A nanobody against the DNA-binding domain of a LexA repressor

The most distinctive residue of this site is a phenylalanine on a helix of the target, exposed among smaller greasy side chains and within reach of two different loops of the binder. The target is a LexA repressor DNA-binding domain-containing protein from Streptomyces sp. L-9-10, and LexA repressors are best known for holding DNA-damage response genes in check. The binder is a nanobody, changed step by step, with each step made on the best design so far, the incumbent. Every structure here is modelled, and every verdict on binding is a prediction drawn from a score of that modelled interface, not a measurement.

Target sequence: MPRGLSDEYLAFLSAVYVRVVEVGQRAPIQDLEQVTGTKQATLKGHLRAARQRGFLTKVEGKAGGQLTDKAHNILKRIQPGGTTAEDAR
Starting nanobody: EVQLVESGGGLVQPGGSLRLSCAASDYFFNFYTIGWYRQAPGKGREFVAAITGGGKANYADSVKGRFTISRDNSKNTVYLQMNSLRAEDTAVYYCAASTYVRPDLYYWGQGTQVTVSS

Computed backbone of the complex, before any changes:
Amino acid sequence: MPRGLSDEYLAFLSAVYVRVVEVGQRAPIQDLEQVTGTKQATLKGHLRAARQRGFLTKVEGKAGGQLTDKAHNILKRIQPGGTTAEDAR
Amino acid sequence: EVQLVESGGGLVQPGGSLRLSCAASDYFFNFYTIGWYRQAPGKGREFVAAITGGGKANYADSVKGRFTISRDNSKNTVYLQMNSLRAEDTAVYYCAASTYVRPDLYYWGQGTQVTVSS
């Protein structure tokens, strides 16, 4: 199944990438590979597609970006609520 | 919505082995870090092991060398192989899923009982 081209996949990947960059890890694409199990070269292509298709904004001169409204709307549909660790106890 | 179902618990003698499974029904399973937690009667829930989508595993010190976590993303399943079981491993074992997207939220299974008794 071509996971790298669906709107849902690209929105989710973009959200993970934003968080990986925010955590301050020294190699965001390497960290994303570790989290997802997807090779770095493939991830770079998927992030380019995510920007081209309007899920992730561009930050000139550095890694990162922000989720667009398009990405947020998809994520709301595919990840409704859950239970915090404190609520589970 | 992520749904997690544990299986493989049971009664086993000390020194024995069990393999727990955690099956998920979510298309984005690869993005979840899946962990095992356990809770013995009268105690808090404690971390056992976790594995990232890319296969990086980490373990509580109390189970290192005895327990192995693994995942098969094609089956949306994570396994916990438990060897050299001891009475103190007796607990309800829960699997839990989290992502970087919502790191404050966990999706929990219902739990499976593991009892180690002679």

Numbering runs sequentially along each chain as shown. The phenylalanine is the target's Phe12. In the starting design it is met by Phe28 and Phe31 of the binder's CDR1 and by Thr99 and Val101 of CDR3. Around it lie the target's Tyr9, Leu13, Ala15 and Val16. To one side, Tyr100 of CDR3 covers the target's Arg19, Val20 and Val35, while Gly53 and Gly54 of CDR2 pair backbone to backbone with Val35 and Gln34. To the other, the end of CDR3 follows the target's loop from Gln79 to Thr84.

The first step makes three changes, F31M and Y32D in CDR1 and G54A in CDR2. Together they are predicted to be deleterious, and the starting design remains the incumbent. Phe31 packs against the target's Tyr9, Phe12, Leu13, Val16 and Thr36, Tyr32 hydrogen-bonds to Gln79, and Gly54 bonds to the backbone of Gln34. With the changes, the model no longer places the binder with confidence, so no new contacts can be read. A negative charge at position 32, close to greasy surface, may contribute, but the step cannot divide the blame.

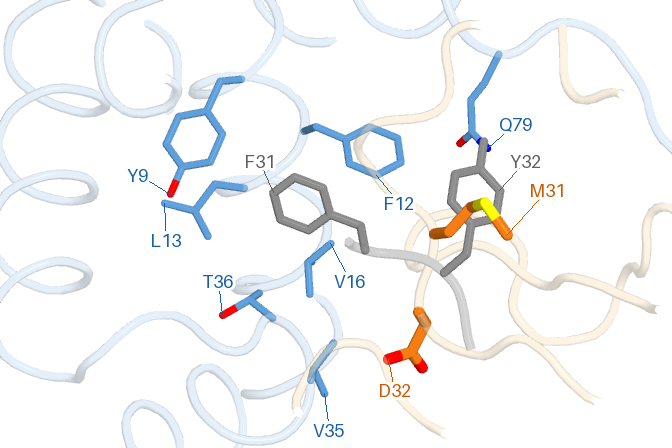
Close-up of F31M and Y32D laid onto the earlier design's pose, with the old side chains gray, the new ones orange, and the target's Tyr9, Phe12, Leu13, Val16, Val35, Thr36 and Gln79 blue. Only one of the repeated predictions is pictured each time, with dashes for its possible hydrogen bonds; the discussion ignores those that don't recur across predictions.

The second step is N30Q, in CDR1. It is predicted to be neutral, and Asn30 stays. Asn30 only grazes the target's Val35 and Thr36. The longer Gln30 side chain hydrogen-bonds to the backbone of Thr36, and Tyr27 nearby comes to rest on the target's Arg3. These additions bring no predicted gain, and the contacts do not say why.

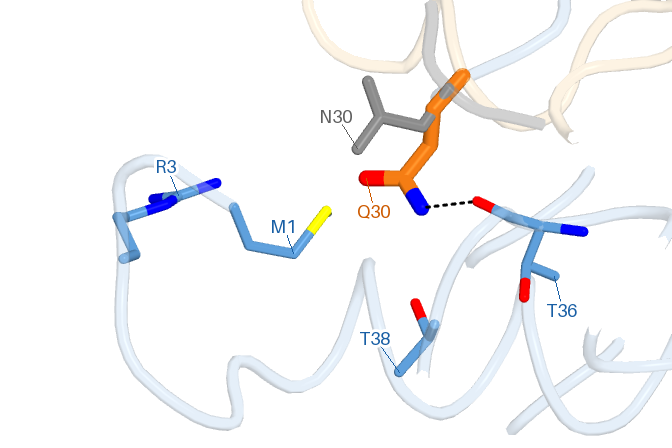
Close-up of N30Q, with the target's Met1, Arg3, Thr36 and Thr38.

Next comes V101I, in the middle of CDR3. The modelled interface is essentially unchanged, and Val101 is kept. Valine and isoleucine both pack on the target's Phe12, Ala15 and Val16, and although Tyr27 gains a hydrogen bond to Ser6 of the target, the prediction does not move. One extra carbon on an already greasy side chain probably alters little here.

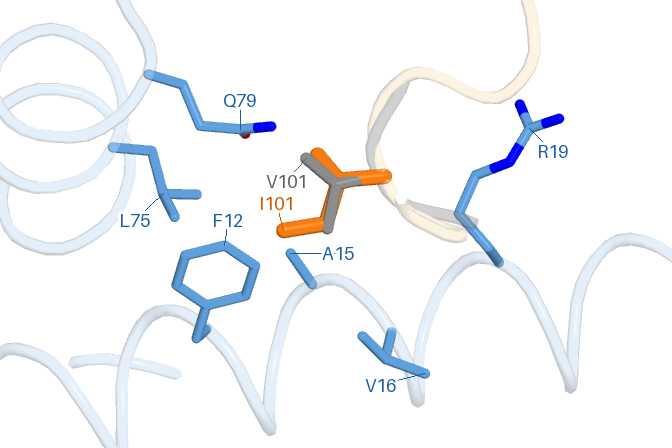
Close-up of V101I, with the target's Phe12, Ala15, Val16, Arg19, Leu75 and Gln79.

The following step combines Y27N and F31L in CDR1 with Y106H in CDR3. Predicted affinity is higher, and all three changes enter the incumbent. Leu31 keeps its predecessor's hold on the target's Tyr9, Phe12, Leu13 and Thr36 but leaves Val16. His106 retains the backbone pairing with Thr83 while losing the packing on Ala85, and residue 27 has no steady contact before or after. Elsewhere, Asn30 now hydrogen-bonds to the target's Thr38, Tyr32 packs on Phe12, and Tyr100 reaches Val23. The smaller leucine may let the loop settle more closely, but the gain belongs to the set.

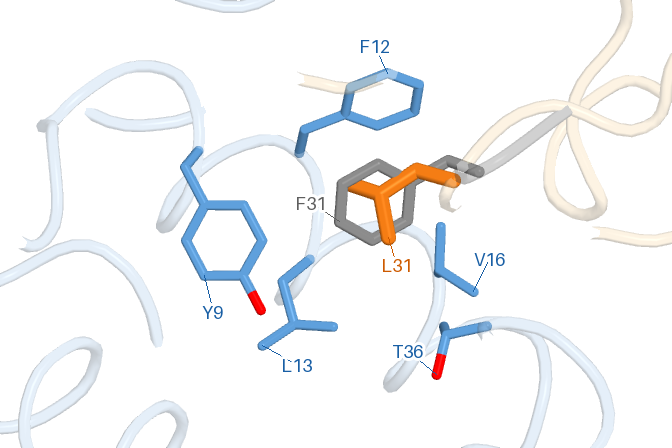
Close-up of F31L, with the target's Tyr9, Phe12, Leu13, Val16 and Thr36.

Y107N follows, at the end of CDR3. The predicted effect is positive, and Asn107 joins the incumbent. In the design it replaces, Tyr107 has no steady contact with the target; Asn107 lies lightly against Pro80, Gly81 and Gly82. A small polar side chain plausibly suits this tight, glycine-rich loop better than a bulky ring, though such light contacts explain the gain only in part.

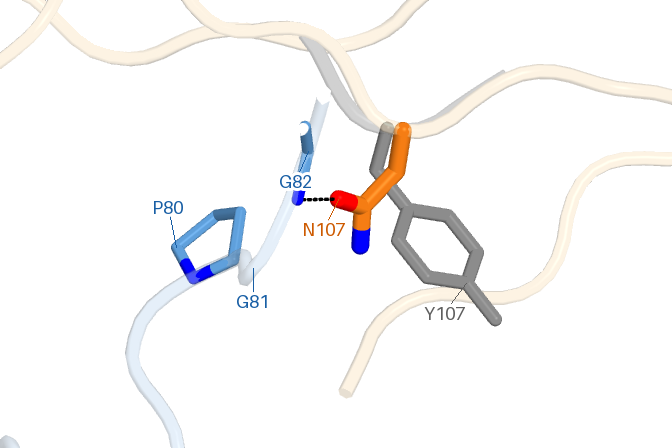
Close-up of Y107N, with the target's Pro80, Gly81 and Gly82.

The next step returns to position 101 with V101L. The modelled interface deteriorates, and valine stays. Leu101 actually touches more of the target, adding Phe12 and Arg19 to the Ala15 and Val16 that Val101 covers. Meanwhile Tyr32 loses Phe12, and Gly53 and Gly54 lose their backbone bonds to Val35 and Gln34. The likeliest reading is that the larger side chain gains its own contacts at the expense of its neighbours'.

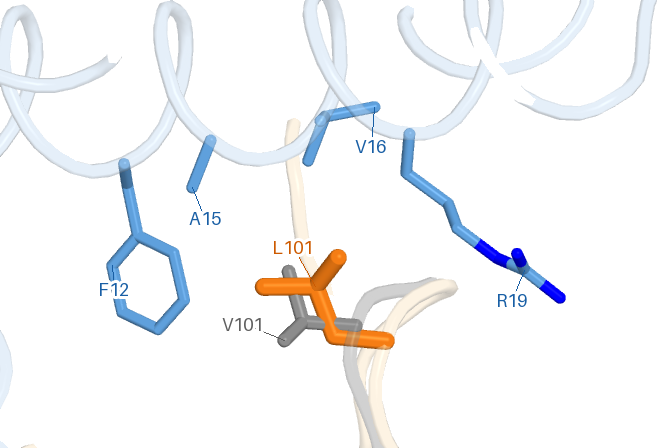
Close-up of V101L, with the target's Phe12, Ala15, Val16 and Arg19.

L31V then tests position 31 of CDR1 alone. It brings a large predicted loss, and Leu31 remains. Leucine packs on the target's Tyr9, Phe12, Leu13 and Thr36; with valine, the model finds no placement it can trust. Valine is shorter, and probably fills this greasy patch too poorly to anchor the loop.

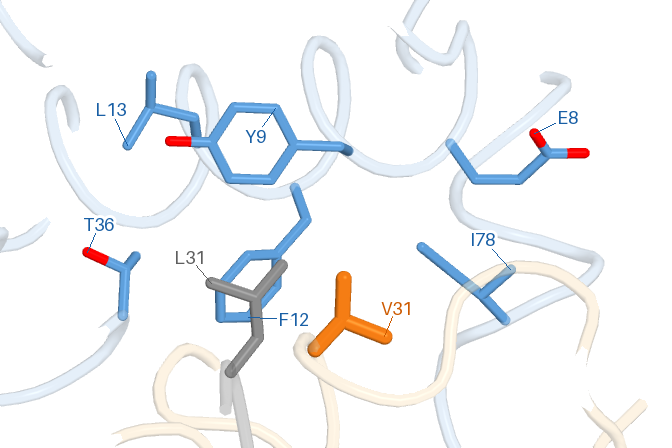
Close-up of L31V, with the target's Glu8, Tyr9, Phe12, Leu13, Thr36 and Ile78.

Three CDR3 changes come next: Y100F, V101W and D104E. As a set they are predicted to be deleterious, and none is kept. Phe100 touches the same target residues as Tyr100, namely Arg19, Val20, Val23 and Val35, and residue 104 only brushes Thr83 and Thr84 in either form. The visible difference is at 101, where tryptophan keeps Ala15 but exchanges Val16 for Leu75. Its bulk may be awkward there, although the lost tyrosine hydroxyl at 100 could matter too.

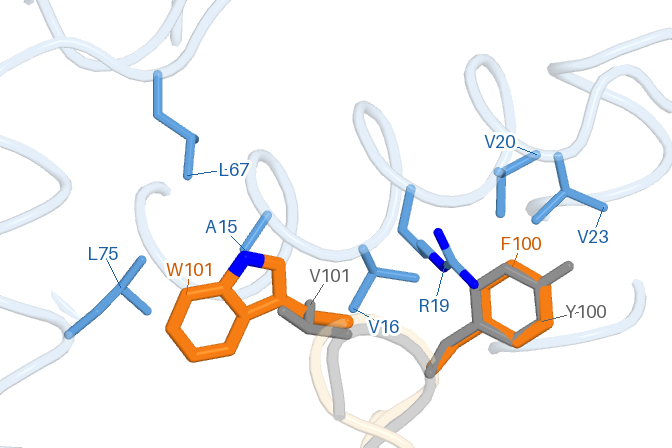
Close-up of Y100F and V101W, with the target's Ala15, Val16, Arg19, Val20, Val23, Leu67 and Leu75.

The step after this pairs F28A in CDR1 with V101Y in CDR3. The modelled interface improves, and both changes are carried forward. Ala28 keeps only Phe12 of the contacts Phe28 made with the target's Glu8, Tyr9 and Phe12. Tyr101 extends from Ala15 and Val16 to Phe12 and Arg19, the same residues Leu101 touched with the opposite result, so reach alone cannot be the explanation. Tyrosine's mix of ring and hydroxyl may suit a surface that is part greasy, part charged, but the share due to Ala28 is unknown.

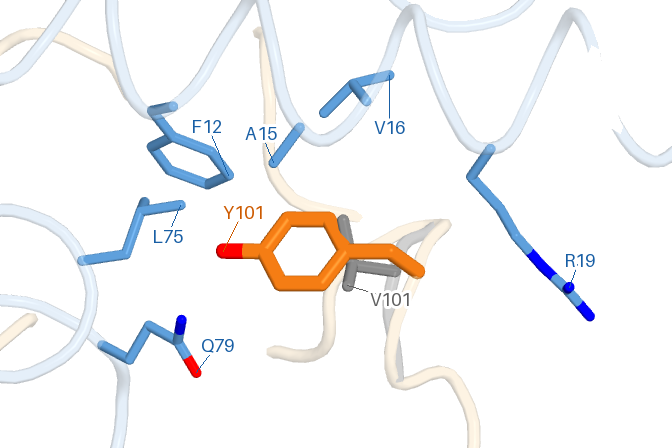
Close-up of V101Y, with the target's Phe12, Ala15, Val16, Arg19, Leu75 and Gln79.

N27H in CDR1 and Y100R in CDR3 are tried together next. The predicted loss is large, and the incumbent stands. Before the step, Asn27 rests on the target's Pro2 and Tyr100 covers Arg19, Val20, Val23 and Val35; afterwards no dependable pose remains. Arginine at 100 would set a positive charge near the target's own Arg19 and among valines, a probable source of trouble, though His27 is not cleared.

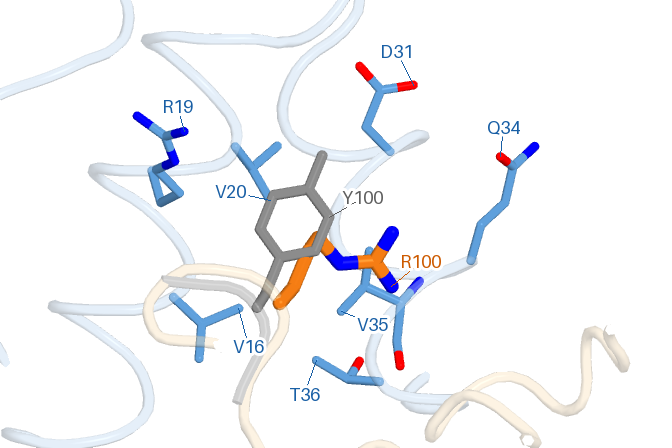
Close-up of Y100R laid onto the earlier design's pose, with the target's Val16, Arg19, Val20, Asp31, Gln34, Val35 and Thr36.

R102Q, in CDR3, is the next change. It is predicted to be neutral, and Arg102 stays. Arginine hydrogen-bonds to the target's Gln79, whereas glutamine has no steady contact at all. That bond therefore seems to add little to the prediction, perhaps because it sits at a polar, exposed edge.

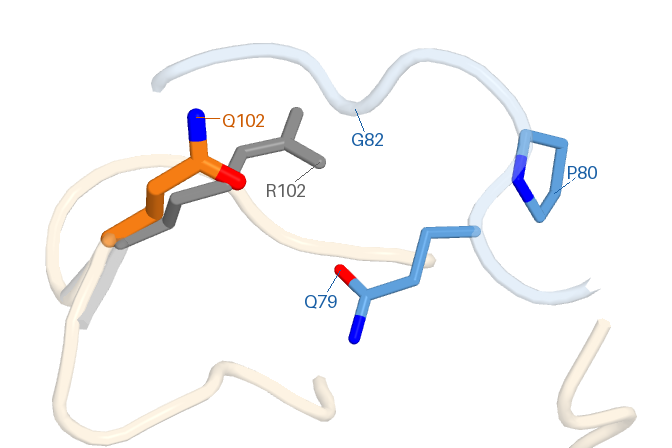
Close-up of R102Q, with the target's Gln79, Pro80 and Gly82.

Position 27 of CDR1 is then changed alone, by N27D. Predicted affinity is lower, and asparagine is retained. Asn27 packs on the target's Pro2, and Asp27 loses that contact. The two side chains are nearly the same size, so the added negative charge is the probable cause.

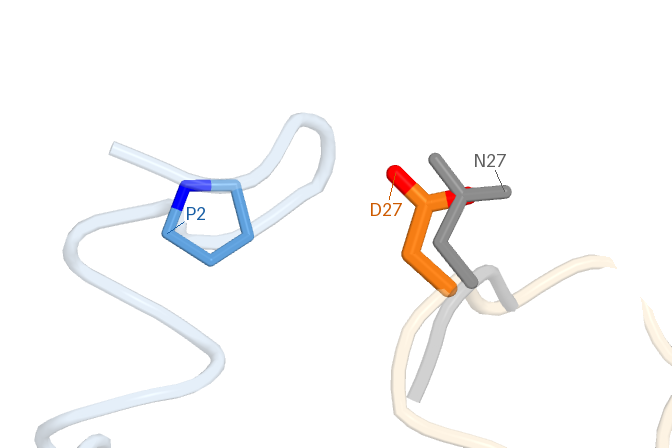
Close-up of N27D, with the target's Pro2.

The next step joins L31F in CDR1 to D104E and L105F in CDR3. The modelled interface deteriorates badly, and the incumbent is unchanged. Leu31 holds the target's Tyr9, Phe12, Leu13 and Thr36, Leu105 packs on Gly82 and Thr83, and Asp104 grazes Thr83 and Thr84; the variant gives no reliable pose to compare. Phenylalanine was tolerated at 31 in the starting design, so the larger ring at 105 is also suspect, but the step leaves this open.

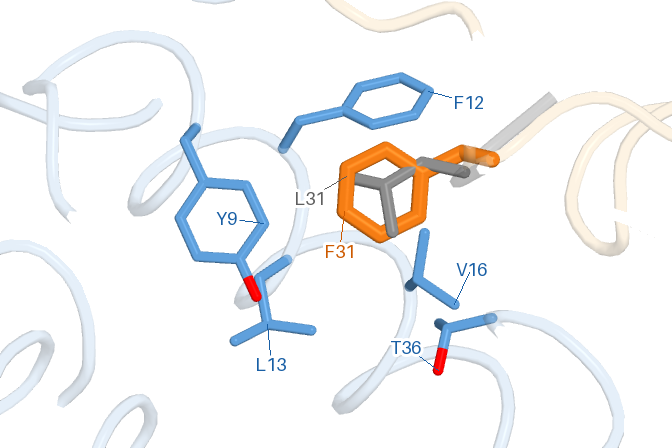
Close-up of L31F, with the target's Tyr9, Phe12, Leu13, Val16 and Thr36.

Y101K and H106S, both in CDR3, come next. Together they are predicted to be strongly deleterious, and neither is adopted. Tyr101 packs on the target's Phe12, Ala15, Val16 and Arg19, and His106 pairs through its backbone with Thr83; the model cannot place the variant securely. Lysine would bring a positive charge to a greasy patch beside Arg19, which probably hurts, while the part played by serine stays unresolved.

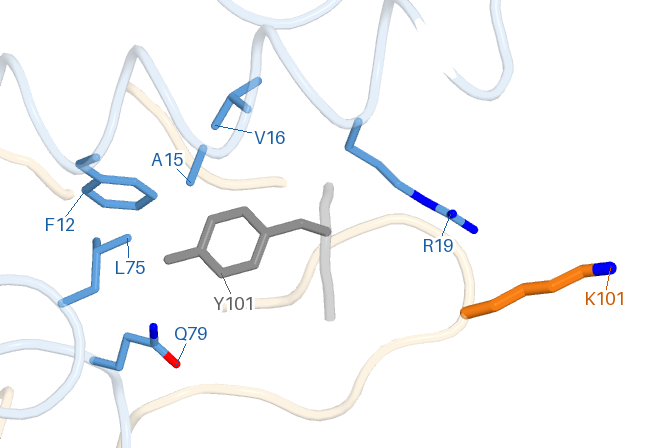
Close-up of Y101K laid onto the earlier design's pose, with the target's Phe12, Ala15, Val16, Arg19, Leu75 and Gln79.

H106N takes position 106 by itself. The predicted effect is nil, and histidine remains. Both residues make the same backbone-to-backbone bond with the target's Thr83. Since the backbone does the work seen here, the choice between these two side chains probably matters little.

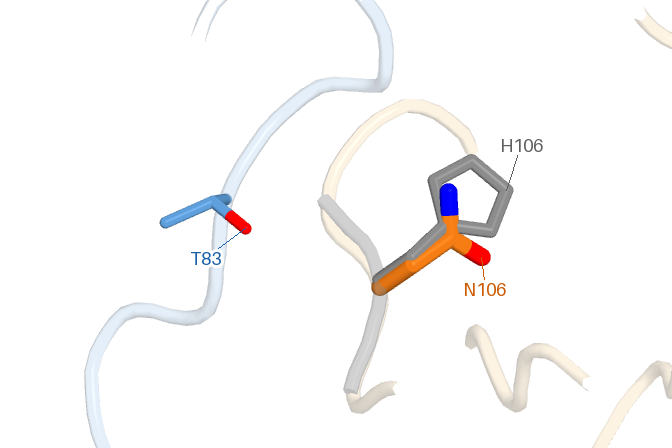
Close-up of H106N, with the target's Thr83.

Y32D now appears alone in CDR1. The predicted loss is large, and Tyr32 stays. In the incumbent this tyrosine packs on the target's Phe12; with aspartate, the confident pose disappears. Replacing an aromatic ring with a small charged group next to Phe12 is a likely reason, and the result shows that this change is damaging without any companion.

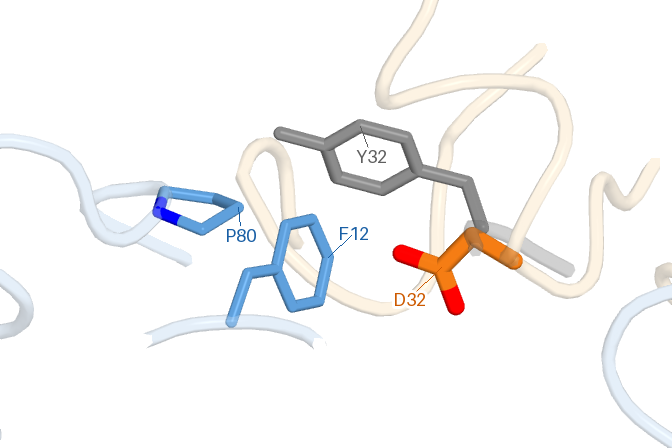
Close-up of Y32D laid onto the earlier design's pose, with the target's Phe12 and Pro80.

The next step makes G53D in CDR2 and R102I in CDR3. Predicted affinity falls sharply, and both are dropped. Gly53 pairs through its backbone with the target's Val35, and Arg102 hydrogen-bonds to Gln79; neither can be traced in the variant, which lacks a credible pose. Losing the Arg102 bond cost nothing predicted with glutamine, so the bulk and charge of Asp53 may weigh more, but isoleucine is not excluded.

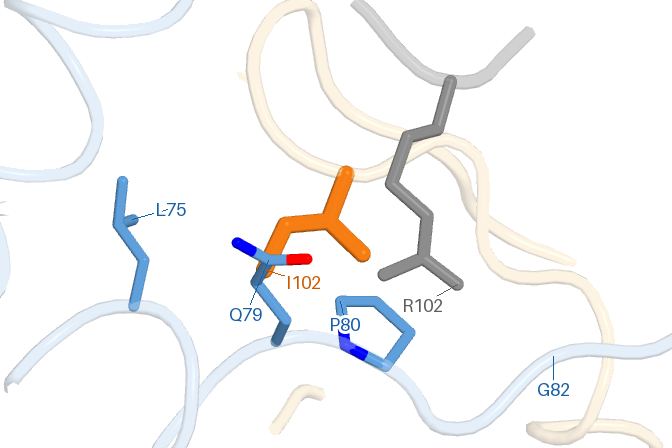
Close-up of R102I laid onto the earlier design's pose, with the target's Leu75, Gln79, Pro80 and Gly82.

R102H is the next change at that CDR3 position. It is predicted to be beneficial, and His102 enters the incumbent. Histidine only skims the target's Gln79, where arginine formed a hydrogen bond, but Leu105 now packs on Gln79 as well. The smaller side chain may make room for that neighbour. Glutamine, also smaller, brought no such gain, so size cannot be the whole account.

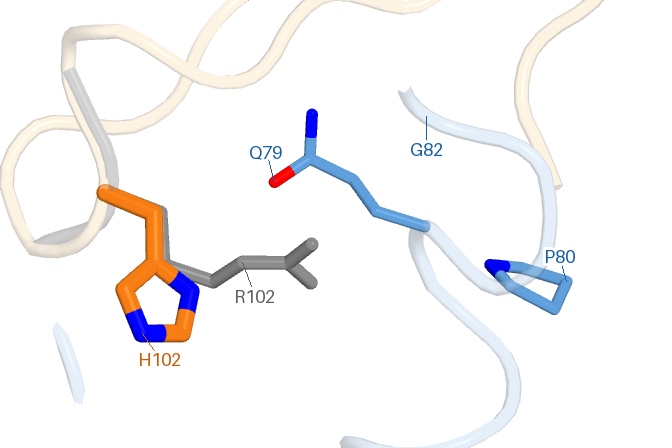
Close-up of R102H, with the target's Gln79, Pro80 and Gly82.

A57T, in CDR2, follows. It is predicted to be neutral, and alanine is kept. Neither residue has a steady contact with the target, which fits the absence of any effect.

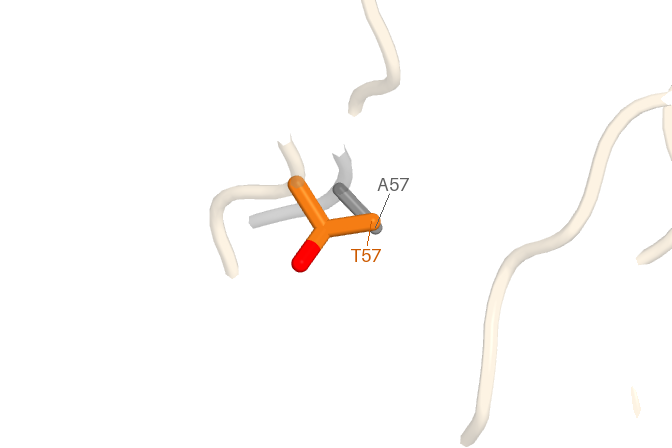
Close-up of A57T, where no target residue is close enough to be drawn.

The best design overall is thus the incumbent left by R102H. It differs from the start by Y27N, F28A, F31L, V101Y, R102H, Y106H and Y107N, and its modelled interface is predicted to be far better than the starting one.

Final nanobody: EVQLVESGGGLVQPGGSLRLSCAASDNAFNLYTIGWYRQAPGKGREFVAAITGGGKANYADSVKGRFTISRDNSKNTVYLQMNSLRAEDTAVYYCAASTYYHPDLHNWGQGTQVTVSS

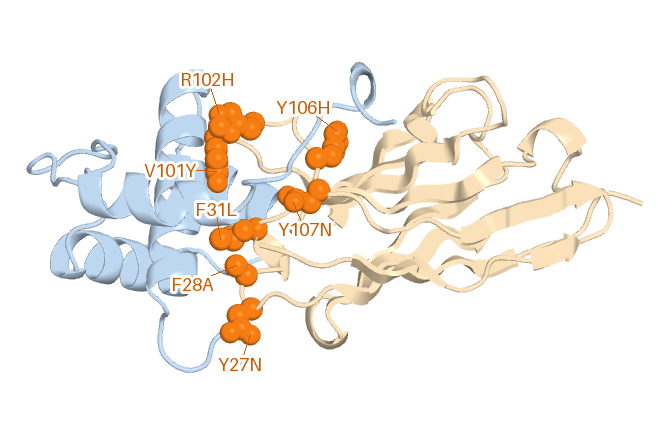
The whole final complex, with the target pale blue, the binder pale orange, and the side chains that differ from the start shown as orange spheres.

What this target wants, as far as the predictions go, is a greasy and aromatic centre around Phe12 with compact, mostly uncharged surroundings. Position 31 favors leucine, which packs on Tyr9, Phe12, Leu13 and Thr36; valine alone is heavily penalized, while methionine and phenylalanine were tried only in company. Position 32 should keep its tyrosine against Phe12 and avoid aspartate. Position 101 favors tyrosine over Phe12, Ala15, Val16 and Arg19, with the caution that it arrived together with Ala28. Leucine there is disfavored, and tryptophan and lysine appear only in losing sets.

Tyr100 is best left over Arg19, Val20 and Val35, and arginine there looks risky, though it was never tested alone. Gly53 and Gly54 supply backbone bonds to Gln34 and Val35, and the sets that altered them fared poorly, so keeping them glycine is the cautious choice. Near the target's Pro2, position 27 prefers neutral asparagine to aspartate.

Along the loop from Gln79 to Thr83, the predictions favor modest side chains: histidine at 102, leucine at 105 and asparagine at 107, which hydrogen-bonds to Gln79 in the final model. Position 106 serves mainly through its backbone bond to Thr83 and accepts histidine or asparagine equally. The broader lesson is that more contacts do not guarantee a better prediction: a side chain must reach the target without dislodging its neighbours.